Minibinder mutants against a PLD phosphodiesterase domain-containing protein

The target is a PLD phosphodiesterase domain-containing protein from the bacterial candidate phyla.

Target sequence: MIWFKRPQSAQAITTSILYDEHTFYQAFTRDLQRSEKEVIIESPFITSSRMEVLYPIFRELLARQVKIHIITKDPSEYDEHFRYQATNEILYADEMGINVILLKGNHHRKLAIIDKKILWEGSLNILSYSQSKEIMRRIKGAQMAKETLNFLRINEFI

Starting binder sequence: SSDGRDREFVARFAGFFVEQMDEVQKVKEEEALIARVDRAIAALRQKGEEVADELGANPAERKRMSRVVEKAIKFALRLEETLLAEIRARQ

Backbone model:
Amino acid sequence: MIWFKRPQSAQAITTSILYDEHTFYQAFTRDLQRSEKEVIIESPFITSSRMEVLYPIFRELLARQVKIHIITKDPSEYDEHFRYQATNEILYADEMGINVILLKGNHHRKLAIIDKKILWEGSLNILSYSQSKEIMRRIKGAQMAKETLNFLRINEFI
Amino acid sequence: SSDGRDREFVARFAGFFVEQMDEVQKVKEEEALIARVDRAIAALRQKGEEVADELGANPAERKRMSRVVEKAIKFALRLEETLLAEIRARQ
């Protein structure tokens, strides 16, 4: 017969909300605009149409000294037609002060970590638009955001 | 701000960069690859100056454009490292 209860631990996650291809972009924009210290985005593809919407936001963040890191697929792995667009956006983002890291080897994750306390993860490309049914999860929880950053060893890239 | 001139510089320069990297990727012999990348780097610097001149860039714009060229050179050297490793692994 067991006479004691296990110690209670604090809840690890306070909120977790799902978004789709219709609701993600506005919610993500709101999180970006409210960031104070650091934005990390990992997404395999970059397009001009999406980045045109993001650049004004990124310029405002950089003016406030928010660090921005983009981890994305090396354009050498793109089909020839798409290399120009991706290279153009990568060089322009770097010129404005975004730290761009290029990865090779079938890089395909879609995530963002904002101020080490908000985690976005799912199937939806962050730096391009999707025409398909997608899901993104927003987790407000510093423990989960930091665990993801450590598990993926993102600090080794930035 | 002269964002328009910076944006146009990047657009013209990125096309040339992609052309150079496509040619670098065709090289399959170690010494030829090193030589080809050296020529690509020189060509990238020359192209950067040509585009800046064509756009009538002022000194502040030229400094930013030069940083774009130097970042592209870093990307080219990263590609060279990868290609050298692939060539050596096949031997």

All structures and binding effects described here come from computation, not measurement.

The first mutant changes F to Q at binder position 75, where the helix 3 phenyl ring lies against target I90, L91 and L102. Here's the takeaway: predicted binding deteriorates sharply. The model finds no reliable placement for the binder, probably because a polar amide is poor cover for these hydrophobic residues.

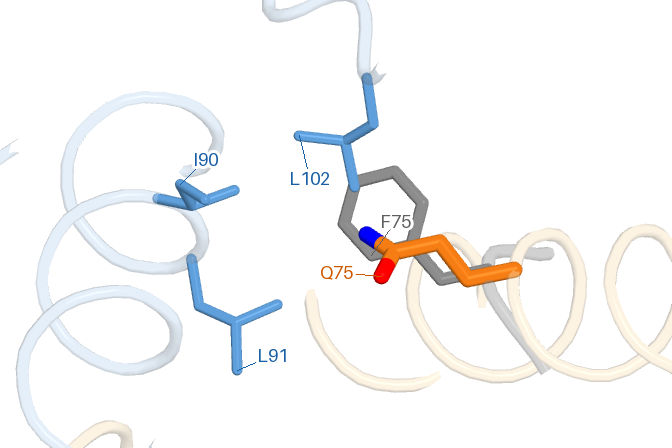
F to Q at position 75, with the old side chain gray, the new one orange, and target I90, L91 and L102 blue. The close-ups each come from a single predicted structure, whose polar contacts are dashed; a bond that most other predictions lack is treated as absent in the text.

The next mutant combines R to I at position 7 with D to Q at position 22, both on helix 1. Binder R7 forms a salt bridge with target E89 and touches Y92, while binder D22 pairs with target R83, near E80. With these mutations, predicted affinity falls steeply. No dependable complex emerges, plausibly because neutral replacements sacrifice both salt bridges.

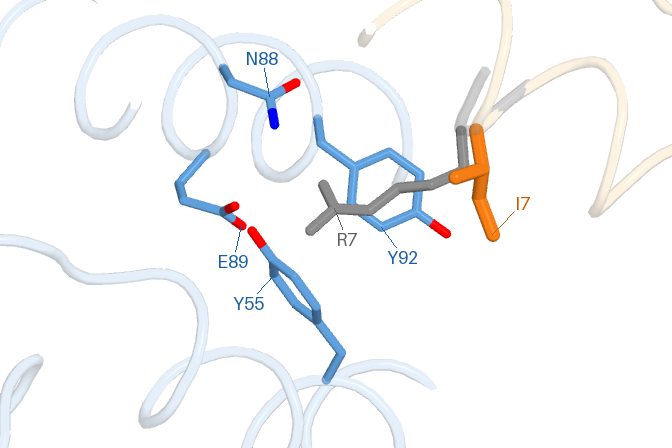
R to I at position 7, overlaid on the parent pose, with target Y55, N88, E89 and Y92.

V to L at position 10 comes with D to W at position 22. Binder V10 sits among target N88, L91 and Y92, and binder D22 bridges to target R83. For this pair, the model expects binding to fall substantially. The docking is uncertain, and either crowding by leucine or the missing carboxylate could be responsible.

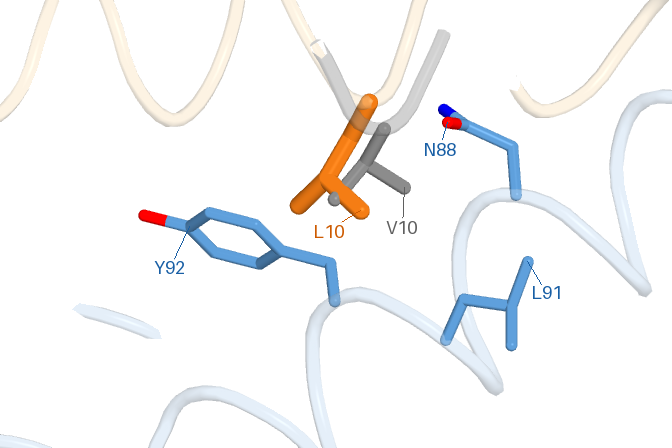
V to L at position 10, with target N88, L91 and Y92.

R to I at position 7 returns alongside A to N at position 14. Binder R7 engages target E89 and Y92, and the small binder A14 nestles against target Y84, T87 and N88. The takeaway is that modelled binding deteriorates greatly. No clear binding mode remains. Asparagine may not fit the space of a methyl group, though losing the arginine could suffice.

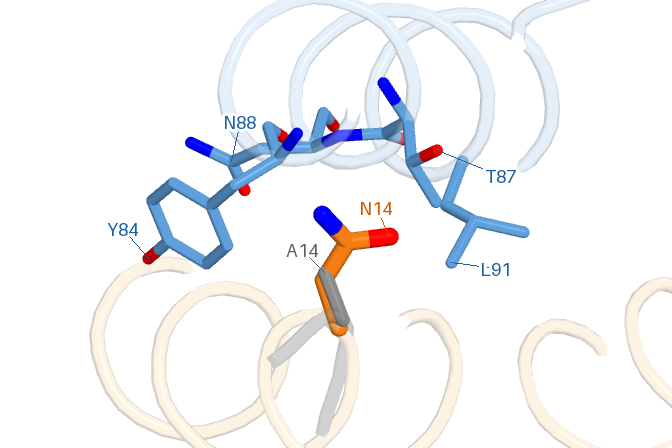
A to N at position 14, overlaid on the parent pose, with target Y84, T87, N88 and L91.

Another mutant carries D to S at position 6 and A to I at position 72. Binder D6 rests against the like-charged target E95, and binder A72 grazes target L91. With both changes, computed affinity falls. The placement is unreliable. Serine should relieve repulsion, so the bulkier isoleucine is a reasonable suspect, but neither mutation is tested alone.

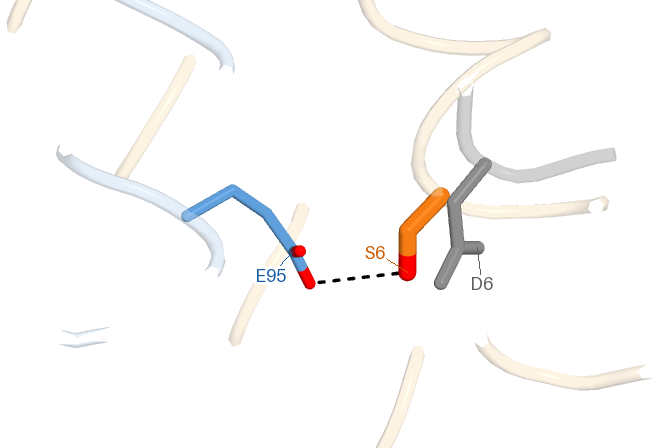
D to S at position 6, with target E95.

F to Y at position 17 adds a hydroxyl to a helix 1 ring that contacts target T87. For this mutation, the model expects binding to rise greatly, and the mutant becomes the parent sequence. Binder Y17 keeps that contact, while binder Q25 and L79 now reach target S76 and binder F75 adds target V100. The hydroxyl has no evident partner, so the benefit may come from a subtle reseating of the binder.

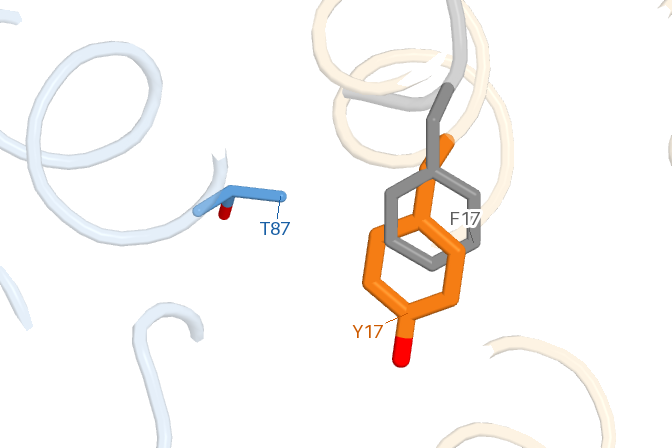
F to Y at position 17, with target T87.

On this parent, A to L at position 14 accompanies E to R at position 86. Binder A14 touches target T87 and N88, and binder E86, on helix 3, pairs with target K104. Here the takeaway is a large predicted loss of binding. The complex is poorly defined. Leucine may overfill a tight spot, and arginine replaces an attraction to lysine with a likely repulsion.

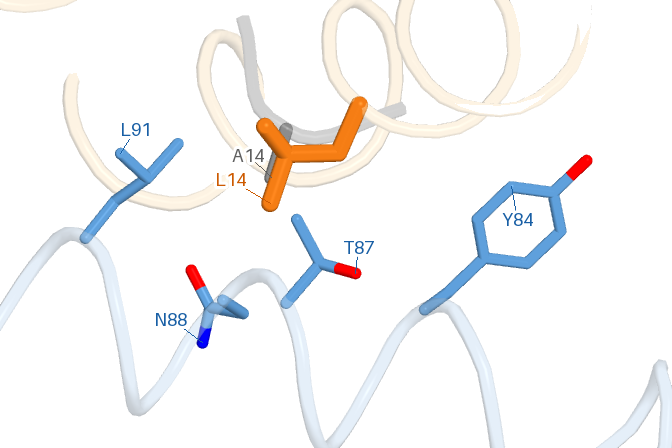
A to L at position 14, with target Y84, T87, N88 and L91.

Further along helix 1, V to Y at position 18 joins Q to V at position 25. Binder V18 lies against target R83 and T87, and binder Q25 meets target S76. With these mutations, expected affinity falls a long way. The model cannot settle on a pose, perhaps because tyrosine is too large or valine too short for its site.

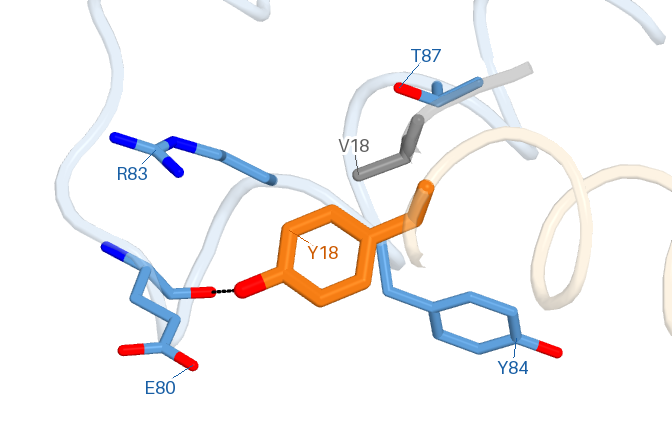
V to Y at position 18, with target E80, R83, Y84 and T87.

Next come F to I at position 13 and R to K at position 67. Binder F13 leans on target L91, and binder R67 only brushes target D94. For this mutant, the model expects binding to hold about level, and the parent sequence is kept. Binder I13 scarcely reaches target L91, and binder K67 has no stable partner. Binder Q25, V68 and F75 also lose target S76, L91 and V100, respectively. The contacts do not explain why this costs so little.

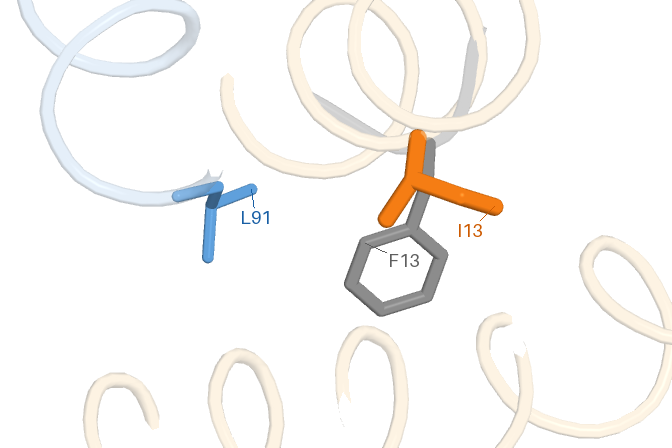
F to I at position 13, with target L91.

D to E at position 3 is paired with R to G at position 78. Binder D3 hydrogen-bonds to target Y92, and binder R78 skims target I101, L102 and L103. The takeaway: predicted binding improves, and both mutations enter the parent sequence. Binder E3 keeps the hydrogen bond and adds a salt bridge to target R59. Binder G78 just reaches target K104, and binder Q25 gains a hydrogen bond to the backbone of target S76. Glutamate's longer reach is a plausible cause, although the glycine may contribute.

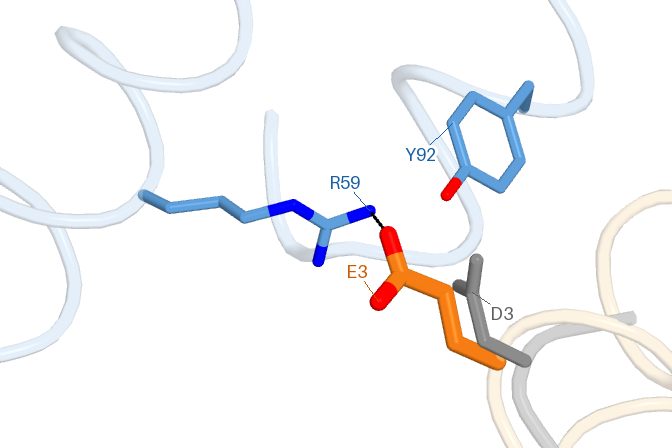
D to E at position 3, with target R59 and Y92.

R to Y at position 7 and F to S at position 75 alter both contacting helices. Binder R7 holds target E89 and Y92, while binder F75 covers target I90, L91, V100 and L102. With the two replaced, modelled affinity falls sharply. No trustworthy pose is found, consistent with losing a salt bridge and a hydrophobic anchor together.

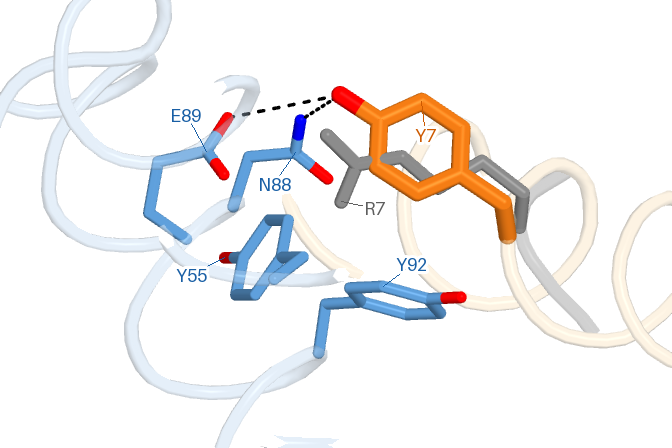
R to Y at position 7, with target Y55, N88, E89 and Y92.

R to V at position 7 and F to Y at position 75 act on the same salt bridge and hydrophobic patch. For these, the model expects binding to fall heavily. The binder's position is again unresolved. Valine cannot pair with target E89, and tyrosine may bury a hydroxyl among nonpolar side chains.

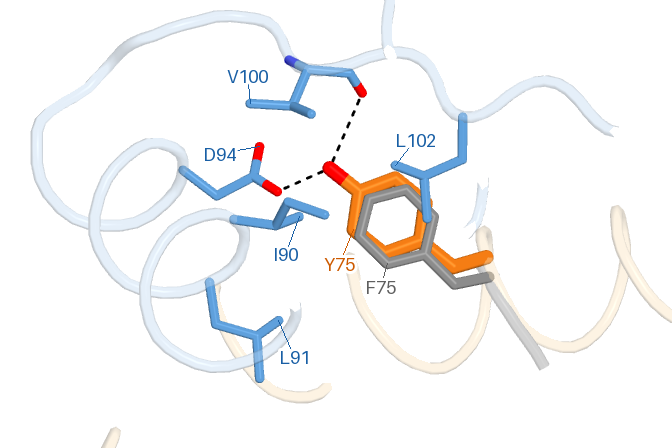
F to Y at position 75, with target I90, L91, D94, V100 and L102.

G to I at position 78 and L to Y at position 79 enlarge two helix 3 neighbors. Binder G78 lightly touches target K104, and binder L79 contacts target S76 and K104. The takeaway is that computed binding deteriorates severely. Binder I78 finds no lasting contact, binder Y79 keeps only target S76, and binder Q25 loses both its packing and its hydrogen bond there. The added bulk may push this end of the interface apart.

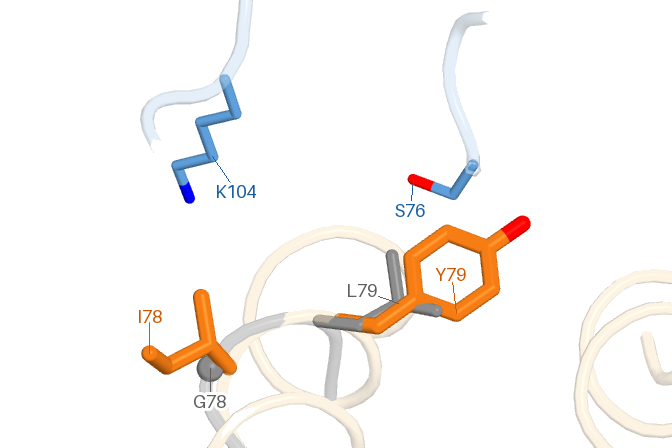
G to I at position 78 and L to Y at position 79, with target S76 and K104.

A to Y at position 14 is combined with F to M at position 75. Binder A14 sits against target T87 and N88, and binder F75 spans target I90, L91, V100 and L102. With this combination, predicted affinity falls steeply. There is no convincing docked arrangement. Methionine remains hydrophobic, so the large ring at position 14 seems the likelier problem.

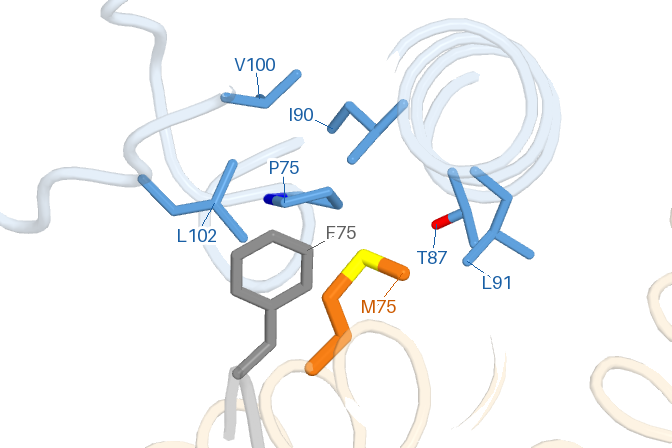
F to M at position 75, with target P75, T87, I90, L91, V100 and L102.

V to K at position 68 replaces a helix 3 residue tucked against target L91 and E95. For this single mutation, the model expects binding to fall drastically. It cannot place the binder reliably. Although lysine might pair with target E95, the site apparently needs a compact nonpolar group beside the leucine.

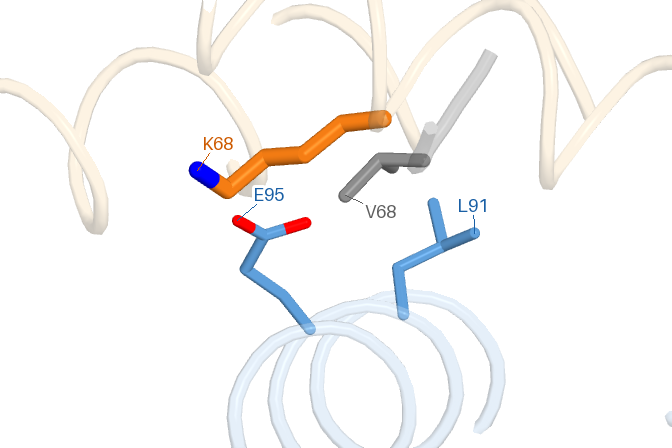
V to K at position 68, with target L91 and E95.

D to I at position 6 is tested with F to M at position 75. Binder D6 abuts the similarly charged target E95, and binder F75 occupies the hydrophobic patch. Here's the takeaway: predicted binding improves, making this the parent sequence. Binder I6 lies against target Y92, and binder M75 contacts target P75, I90 and L102. Binder E3 gains packing with target Y92, binder R7 a hydrogen bond to target N88, and binder R67 contact with target E95, although binder Q25 loses its hydrogen bond. Trading repulsion for packing probably helps, but the two contributions cannot be separated. Methionine is evidently tolerated here, which strengthens the case against tyrosine at position 14.

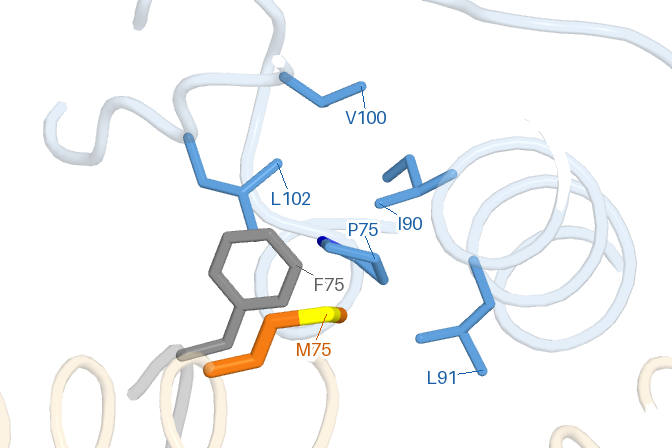
F to M at position 75, with target P75, I90, L91, V100 and L102.

E to Y at position 3 accompanies Y to T at position 17. Binder E3 engages target R59 and Y92, and binder Y17 rests on target T87. With these mutations, expected affinity falls far below the parent's. The pose is indeterminate, and the lost salt bridge, the lost ring at position 17, or both may account for it.

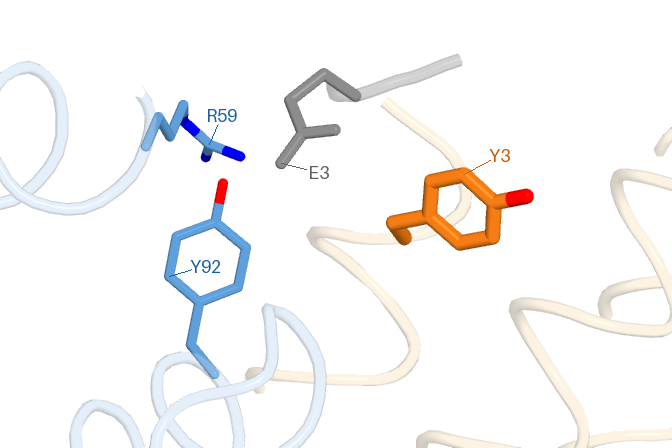
E to Y at position 3, overlaid on the parent pose, with target R59 and Y92.

The best design overall carries E3, I6, Y17, M75 and G78. Its interface is confidently modelled, and it is predicted to bind far better than the start.

Final binder sequence: SSEGRIREFVARFAGFYVEQMDEVQKVKEEEALIARVDRAIAALRQKGEEVADELGANPAERKRMSRVVEKAIKMALGLEETLLAEIRARQ

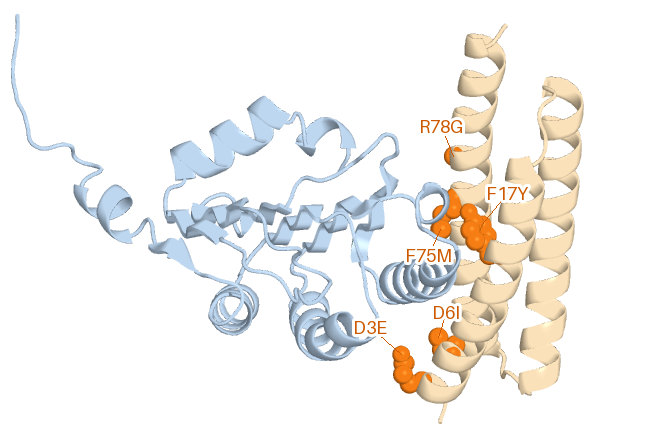
The final complex, with the target pale blue, the binder pale orange, and side chains that differ from the start as orange spheres.

The predictions favor two binder helices that cover the target's hydrophobic surface around I90, L91 and L102, with complementary charges at the edges. The clearest evidence, from single mutations, supports tyrosine at binder position 17, valine over lysine at 68, and a hydrophobic residue at 75, where phenylalanine serves and a double mutant shows that methionine can too. Paired mutations suggest keeping binder V10, A14, V18 and G78 small, and favor isoleucine over an acid at position 6.

Around that core, the favored design pairs binder E3 with target R59, binder R7 with target E89, binder D22 with target R83, binder K71 with target D94, and binder R64 and R67 with target E95. The predictions argue against polar residues at binder position 75, extra bulk at the close-fitting sites or at 78 and 79 together, and, more tentatively, removing the charges at 3, 7 and 22.